The binder covers a patch of its target, a redoxin domain-containing protein from Bacillota, that centres on a helix with exposed hydrophobic side chains. Around the helix lie loops bearing phenylalanines and a short polar stretch of glutamine, asparagine and glutamate. The binder is a nanobody, and it meets this surface with all three CDR loops and part of its framework.

Target sequence: MMLKVGDKLPRFELNDQNENIVSSDQFEGKKLLLSWHPLGFTSVCTDQMRDLAKNYEEITAKGYVPLGFSVDTQPAKFVWANSIGIDYDEIKLLSDFNPFGAYAKELGIFSEDIGASERVNILVDENGVVTWIKVYEKSEYPDFDEVLANL

Starting nanobody: DVQLVESGGGSVQAGGSLRLSCAASGRISDLNALAWFRQAPGKEREFVVAIDTKYRRTSYADSVKGRFTISVDNAKDTVYLQMNSLKPEDTAVYYCAAARYNPSPGTYELYWGLGTQVTVSS

A model of the two together, with the target as the first chain:
Amino acid sequence: MMLKVGDKLPRFELNDQNENIVSSDQFEGKKLLLSWHPLGFTSVCTDQMRDLAKNYEEITAKGYVPLGFSVDTQPAKFVWANSIGIDYDEIKLLSDFNPFGAYAKELGIFSEDIGASERVNILVDENGVVTWIKVYEKSEYPDFDEVLANL
Amino acid sequence: DVQLVESGGGSVQAGGSLRLSCAASGRISDLNALAWFRQAPGKEREFVVAIDTKYRRTSYADSVKGRFTISVDNAKDTVYLQMNSLKPEDTAVYYCAAARYNPSPGTYELYWGLGTQVTVSS
Repeated sequence: MMLKVGDKLPRFELNDQNENIVSSDQFEGKKLLLSWHPLGFTSVCTDQMRDLAKNYEEITAKGYVPLGFSVDTQPAKFVWANSIGIDYDEIKLLSDFNPFGAYAKELGIFSEDIGASERVNILVDENGVVTWIKVYEKSEYPDFDEVLANL
Repeated sequence: DVQLVESGGGSVQAGGSLRLSCAASGRISDLNALAWFRQAPGKEREFVVAIDTKYRRTSYADSVKGRFTISVDNAKDTVYLQMNSLKPEDTAVYYCAAARYNPSPGTYELYWGLGTQVTVSS
């Protein structure tokens, strides 16, 4: 029962890396880029999140809000975000830790084998409807030019 | 304010082991995350490992996974890094770091130790 193109994105309310609550309701009328990675701190996860930061201006110029997601805890995400140069004013990294993987499970992208989400990029339009999804292999570094081509 | 003091660095041959220690000035249970970073000459400081103190979940960099182990001794207010199967590319200054939640303004603060040198000869 995996999220698919044409579905309404289920509501979320999750803490970011600085313990601030981020709700999908805050983005009514805006497009979203949801960028999921399995466990943080790996080179692929780092490069994936750095791609959001590198392309922040183009993403936002096209009307999207970029958000990162994983099951990592908030204080771990804080340490990681600082180490890889994520600007908190640009990129929020949301923690799906408590209840563990609950939102990833609701989207159908949680992997019991690894105890984390799949690697997935999701585009959502202004009406909360999913317009594009790409699921990657665990060690696959996403081609961010492909994401940008679909904005 | 949190003070972190690393010790246990030194020189070792490739394949050897070292254990680094980081003593905190206050109670380590008041910190939300503990981490080790390293910086080799001419390189950026890089993440090695972190542990969430409440849930004890650990996250390791690819380059050290399976070789390095973080642990926490709450009674001694000390975090450790056990480094096994050391390689010359592990040569770096190793830094202890901690995150502590500050409710005003509602975010974490990051604290750093002064570092301890690890040198791995081939």

Residues are numbered sequentially along each chain, without an antibody numbering scheme. Every complex here is a computed model, and every binding outcome is predicted from such models rather than measured.

In the starting design, Asn32 and Ala33 of CDR1 rest against Pro75 of the target helix, while framework Phe37 covers Val79 and Ser83 further along it. In CDR2, Asp52 hydrogen-bonds to target Thr73, and Tyr55 and Arg57 lie against target Phe97. CDR3 spans the helix and the polar stretch, touching the target's Phe78, Asn18 and Glu19. Each variant is made from the best design so far, called the parent, and compared with it.

## Variant 1: R57V and T107N

Swapping R57V in CDR2 and T107N in CDR3 gives higher predicted affinity. Arg57 lies against target Phe97 and Phe100, whereas the compact, uncharged valine keeps only Phe97. In CDR3, Asn107 loses threonine's hydrogen bond to target Asn18 and hardly reaches that residue, but a backbone hydrogen bond appears between binder Tyr108 and Asn18.

Both swapped positions lose contacts, yet the design improves. Valine may suit the aromatic patch, or the new backbone bond may seat CDR3 better, and the two effects cannot be separated. Both swaps carry forward.

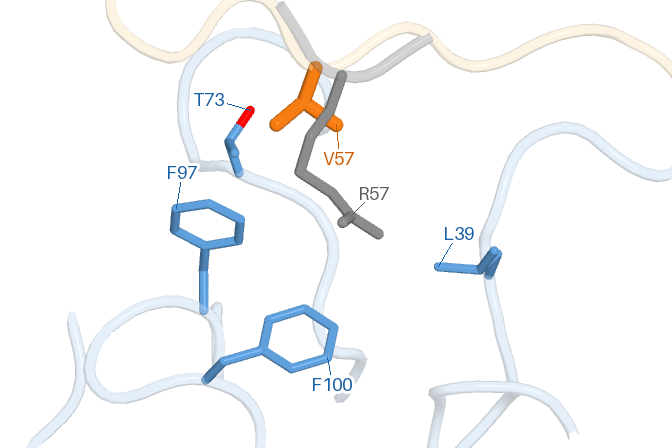
The R57V swap beside target Phe97 and Phe100, with the old side chain in gray, the new one in orange and target residues in blue. Dashes in these pictures mark polar contacts in a single prediction; only those that persist from model to model count as bonds in the text.

## Variant 2: A33N and D52Y

With A33N in CDR1 and D52Y in CDR2, predicted affinity is far lower. The variant has no reliable placement on the target, so we must reason from the parent, where Ala33 touches target Pro75 and Asp52 hydrogen-bonds to target Thr73. Asparagine brings a polar amide to a nonpolar contact, and tyrosine replaces a short hydrogen-bonding side chain with a bulky ring. Either could be disruptive. The parent stays.

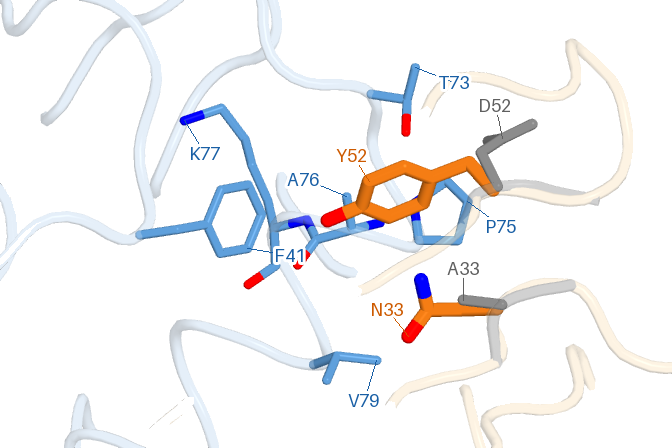
A33N and D52Y laid onto the parent's pose, near target Thr73, Pro75, Ala76 and Val79.

## Variant 3: N107R and E109L

The CDR3 swaps N107R and E109L raise predicted affinity. Where Asn107 only grazes target Asn18, arginine lies along Asn18 and Tyr88 and forms a salt bridge with target Asp89. Binder Gly106 also gains a backbone hydrogen bond to target Asn20. Position 109 makes only marginal contact with target Phe78, as either glutamate or leucine.

Arginine's long chain can carry a positive charge out to a distant acid. That is a plausible source of the gain, although removing the charge at 109 may also contribute. This variant becomes the parent.

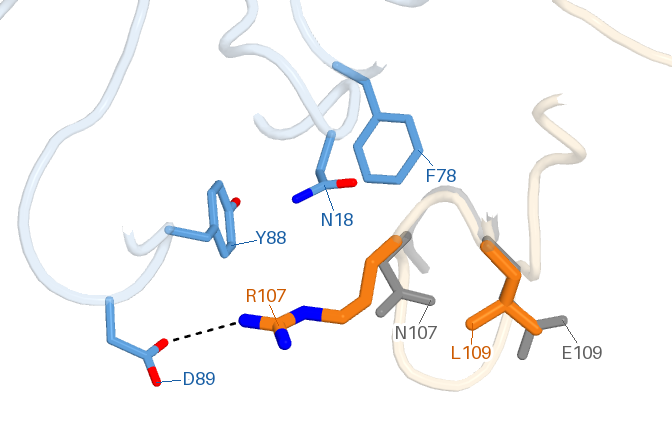
N107R and E109L with target Asn18, Phe78, Tyr88 and Asp89.

## Variant 4: Y55M and R107F

Pairing Y55M in CDR2 with R107F in CDR3 makes predicted affinity much lower. The modelled complex is too uncertain to show new contacts. Phenylalanine cannot reproduce the salt bridge from Arg107 to target Asp89, and methionine removes the ring that Tyr55 sets against target Phe97. The cost may therefore come from either loop or both. Neither swap is kept.

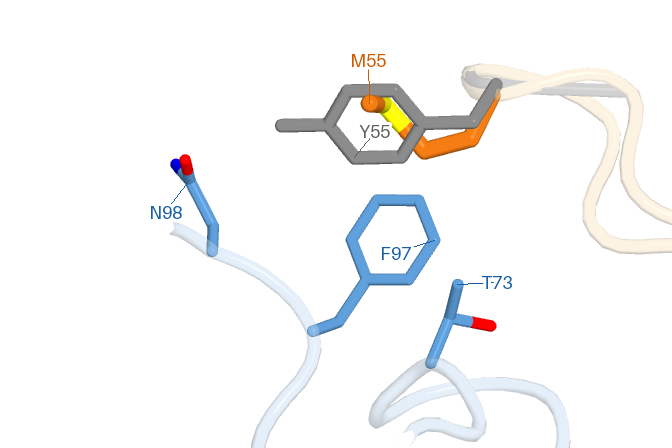
Y55M near target Thr73, Phe97 and Asn98.

## Variant 5: Y108F

On its own, Y108F in CDR3 lowers predicted affinity. The parent's Tyr108 bridges two parts of the target, touching Gln17, Asn18 and Glu19 in the polar stretch and Pro75 and Phe78 on the helix. Phenylalanine keeps most of this, including the backbone bond to Asn18, but loses the hydrogen bond to Glu19 and the contact with Gln17. Binder Tyr101 also parts from Glu19.

Only a hydroxyl has been removed, so we can infer that this group helps hold CDR3 against the target's acid. The tyrosine stays.

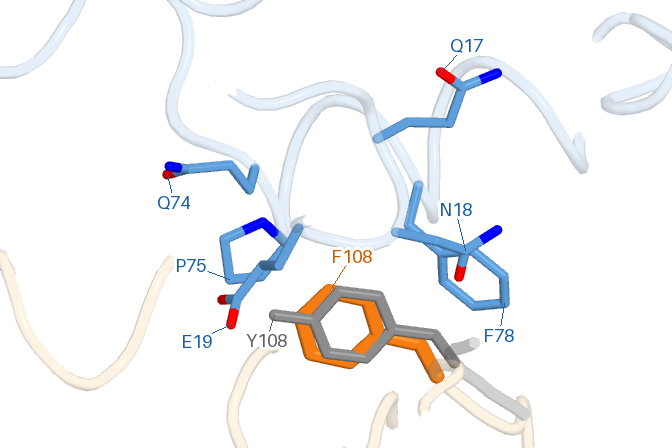
Y108F among target Gln17, Asn18, Glu19, Pro75 and Phe78.

## Variant 6: G106K and Y108F

When G106K accompanies Y108F, predicted affinity is again lower than the parent's. Lys106 preserves the backbone hydrogen bond to target Asn20, but its side chain finds no partner. Phe108 now touches all the target residues that tyrosine does, and Gln74 as well, yet still lacks the hydrogen bond to Glu19. Broader packing apparently does not replace that bond, though the lysine may carry a cost of its own. Both swaps are dropped.

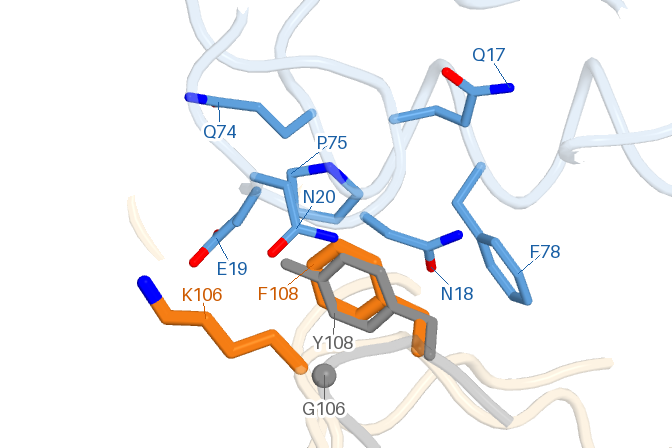
G106K and Y108F with target Gln17 through Asn20, Gln74, Pro75 and Phe78.

## Variant 7: Y55W and R107K

Two conservative swaps, Y55W and R107K, yield lower predicted affinity. Trp55 keeps the contact with target Phe97 and extends to Asn98. Lys107, although still positive, loses the salt bridge to target Asp89 and the contact with Tyr88, and only brushes Asn18. The backbone bond between binder Gly106 and target Asn20 also disappears.

Charge alone seems insufficient at 107, perhaps because lysine lacks arginine's reach and flat guanidinium group. The larger ring at 55 could share the blame. The parent is unchanged.

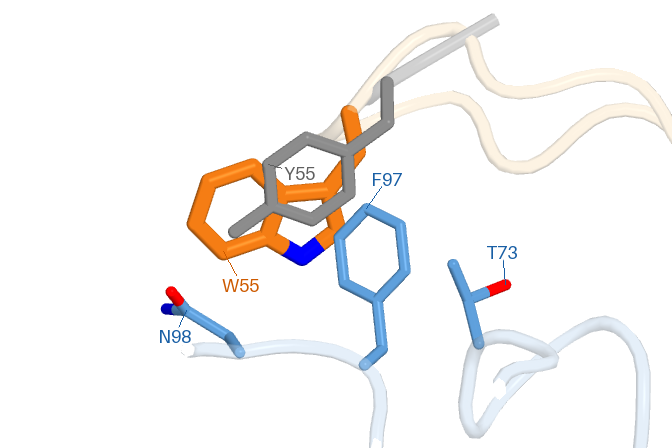
Y55W beside target Thr73, Phe97 and Asn98.

## Variant 8: A99K

The single swap A99K, at the start of CDR3, sends predicted affinity far lower. In the parent, alanine's methyl group sits against target Phe78. The variant gives no trustworthy pose, but the likely difficulty is that a long, charged side chain has neither room nor a suitable environment against this hydrophobic face of the helix. Alanine is retained.

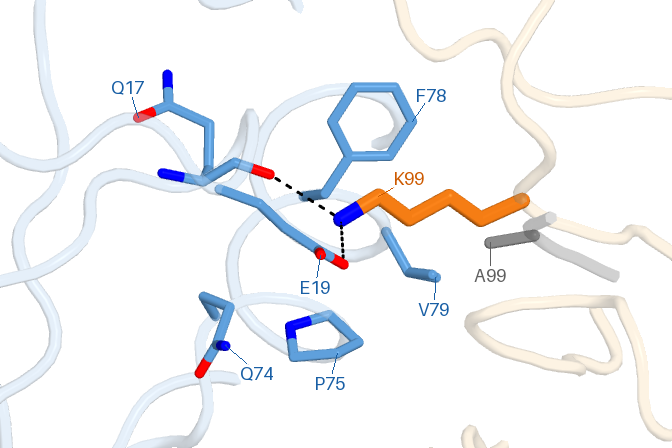
A99K with target Glu19, Pro75, Phe78 and Val79.

## Variant 9: Y101W

Enlarging a CDR3 ring with Y101W results in lower predicted affinity. Tryptophan keeps tyrosine's contact with target Glu19 and adds Asn18, but binder Gly106 loses its backbone bond to target Asn20. The bigger ring may nudge the loop out of position, so that a local gain is paid for elsewhere. This swap is not carried forward.

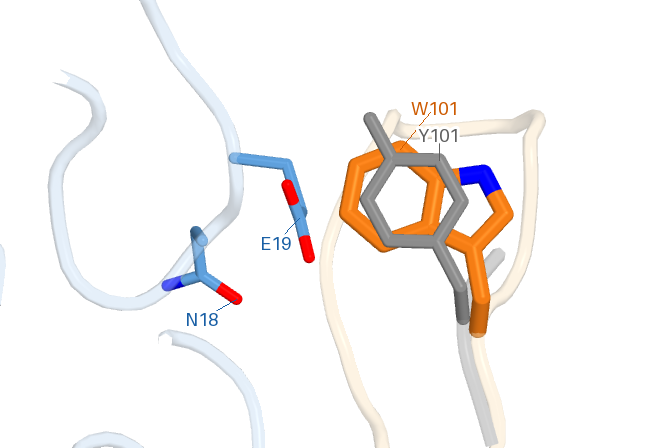
Y101W next to target Asn18 and Glu19.

## Variant 10: G106L and L110F

With G106L and L110F, both in CDR3, predicted affinity drops steeply. Leu106 scarcely meets target Asn20, the backbone bond there is gone, and neighbouring binder Arg107 comes away from target Asn18. At 110, leucine touches target Phe78 and Asn82, whereas phenylalanine touches Phe78 and Val79.

Added bulk at either position could distort the loop. Glycine itself is not required for the Asn20 bond, since Lys106 keeps it in variant 6. The parent stands.

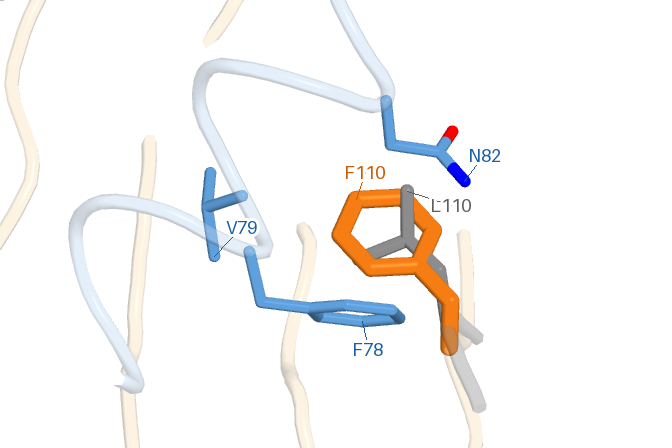
L110F against target Phe78, Val79 and Asn82.

## Variant 11: Y108E and L109R

Introducing charges through Y108E and L109R gives far lower predicted affinity. Glu108 holds no stable contact with the target, while Arg109, like leucine, only skims target Phe78. The nanobody shifts on the surface. Its Tyr101 gains contact with Phe78, but its Gly106 loses the bond to target Asn20 and its Arg107 leaves target Asn18.

Glutamate removes the bridging ring and brings a negative charge toward target Glu19, which probably explains much of the loss. Both swaps are discarded.

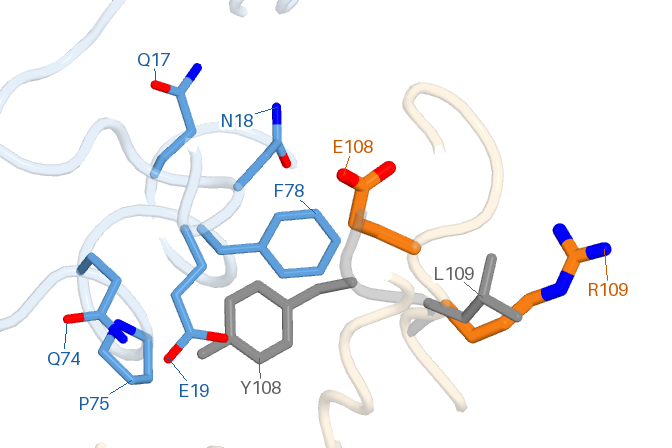
Y108E and L109R with target Asn18, Glu19, Pro75 and Phe78.

## Variant 12: S59I and Y108I

The combination of S59I in CDR2 and Y108I in CDR3 leaves predicted affinity far below the parent's. Position 59 touches target Phe41 before and after. Ile108 keeps target Asn18, with its backbone bond, and Phe78, but no longer reaches Gln17, Glu19 or Pro75.

The changes spread. Binder Asn32 leaves target Pro75, binder Tyr101 leaves target Glu19, and binder Gly106 loses its bond to target Asn20. Meanwhile, Asp52 and Tyr55 of CDR2 gain contacts with target Pro75 and Thr73, respectively. A short, branched side chain seems unable to span the site that tyrosine fills, although S59I is not tested alone. Neither swap survives.

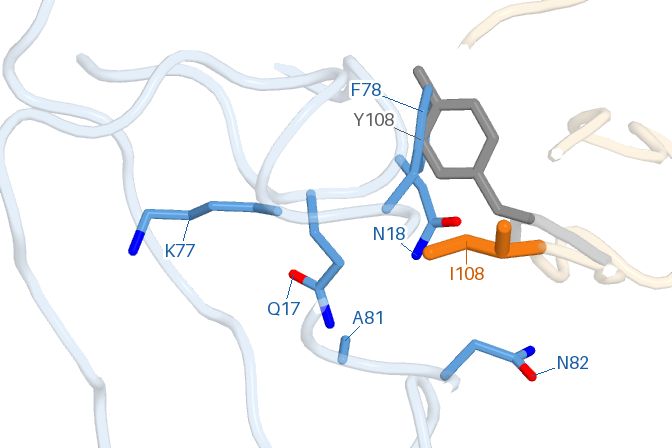
Y108I, with the parent laid onto the new pose, near target Gln17, Asn18, Phe78 and Asn82.

## Variant 13: A33L

The CDR1 swap A33L produces higher predicted affinity. Alanine reaches only target Pro75, while leucine covers Pro75, Ala76 and Val79. Binder Ser59 loses its contact with target Phe41, but the balance is favorable.

This is a single swap, so the credit is clear. Leucine probably fills spare room against the nonpolar helix face. The result also shows that position 33 can take a larger side chain, which suggests that the trouble in variant 2 lies in asparagine's polarity or in D52Y. Leu33 joins the parent.

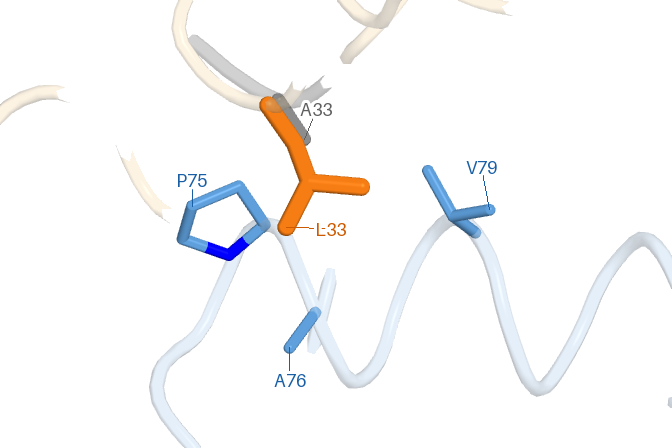
A33L facing target Pro75, Ala76 and Val79.

## Variant 14: Y55N and Y108H

Replacing two tyrosines, with Y55N and Y108H, makes predicted affinity far lower. No dependable pose emerges, so the explanation rests on the old contacts. Asparagine offers target Phe97 much less nonpolar surface than Tyr55 does. Histidine is aromatic and can hydrogen-bond, but it may be too short to link target Glu19 with the helix as Tyr108 does. Both tyrosines stay.

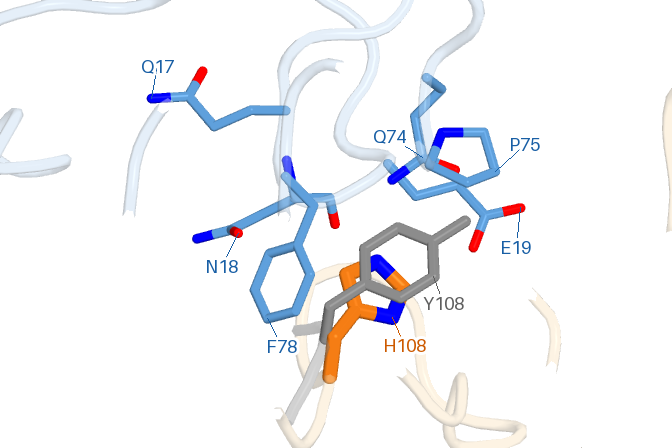
Y108H amid target Gln17, Asn18, Glu19, Pro75 and Phe78.

## Variant 15: Y101F and L109Q

After Y101F and L109Q in CDR3, predicted affinity is essentially unchanged. Phe101 rests against target Glu19 as tyrosine does, and Gln109 remains at the fringe of target Phe78. Unless the two swaps offset each other, the hydroxyl at 101 is dispensable, in contrast to the one at 108. With no clear gain, the parent is kept.

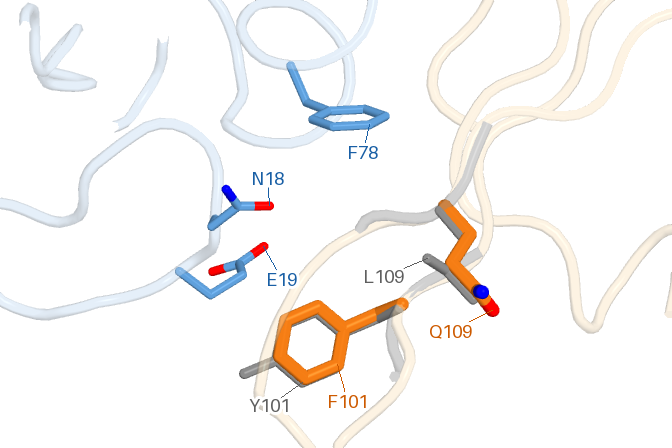
Y101F and L109Q with target Asn18, Glu19 and Phe78.

## The resulting design

The best design overall is variant 13, whose predicted affinity is far higher than that of the start. Relative to the starting sequence, it carries A33L, R57V, T107R (by way of asparagine) and E109L.

Final nanobody: DVQLVESGGGSVQAGGSLRLSCAASGRISDLNLLAWFRQAPGKEREFVVAIDTKYRVTSYADSVKGRFTISVDNAKDTVYLQMNSLKPEDTAVYYCAAARYNPSPGRYLLYWGLGTQVTVSS

Its interface is modelled with confidence. Alongside the CDR contacts, the framework sets Phe37 against target Val79 and Ser83, Phe47 against target Phe41, and Glu44 in a salt bridge with target Arg50. No swap tests these framework positions.

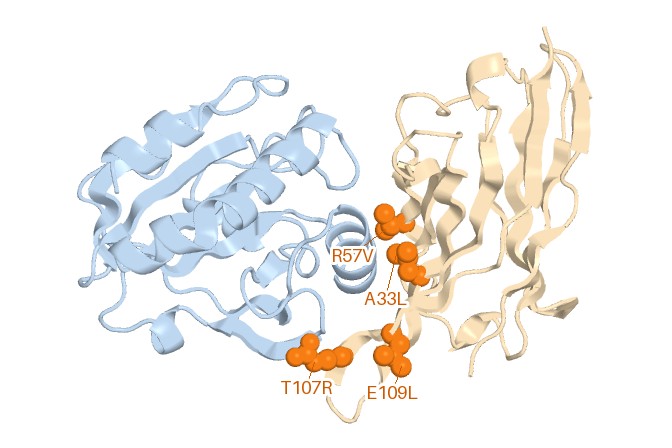
The whole final complex, with the target in pale blue, the binder in pale orange and the side chains that differ from the start as orange spheres.

## What this target wants from a binder

Against the target helix, the predictions favor nonpolar side chains sized to the available space. Leucine at binder position 33 covers target Pro75, Ala76 and Val79, while a small alanine at 99 and a leucine at 110 meet target Phe78.

Along the polar stretch, they favor specific chemistry in CDR3. Tyrosine at 108 supplies both a bridging ring and a hydrogen bond to target Glu19, and every variant that replaces it has lower predicted affinity. Arginine at 107 is the only residue tried there that is seen to reach target Asp89. The favored designs also hold backbone hydrogen bonds to target Asn18 and Asn20. In CDR2 they keep Asp52 on target Thr73 and Tyr55 and Val57 on target Phe97, though the evidence there, as at 107 and 110, comes from paired swaps. Binder position 109 looks comparatively permissive, and 101 appears to accept tyrosine or phenylalanine.

The predictions argue against a long, charged side chain at 99, against losing the ring or hydroxyl at 108, and against extra bulk in CDR3 that buys a local contact at the expense of the loop's backbone hydrogen bonds.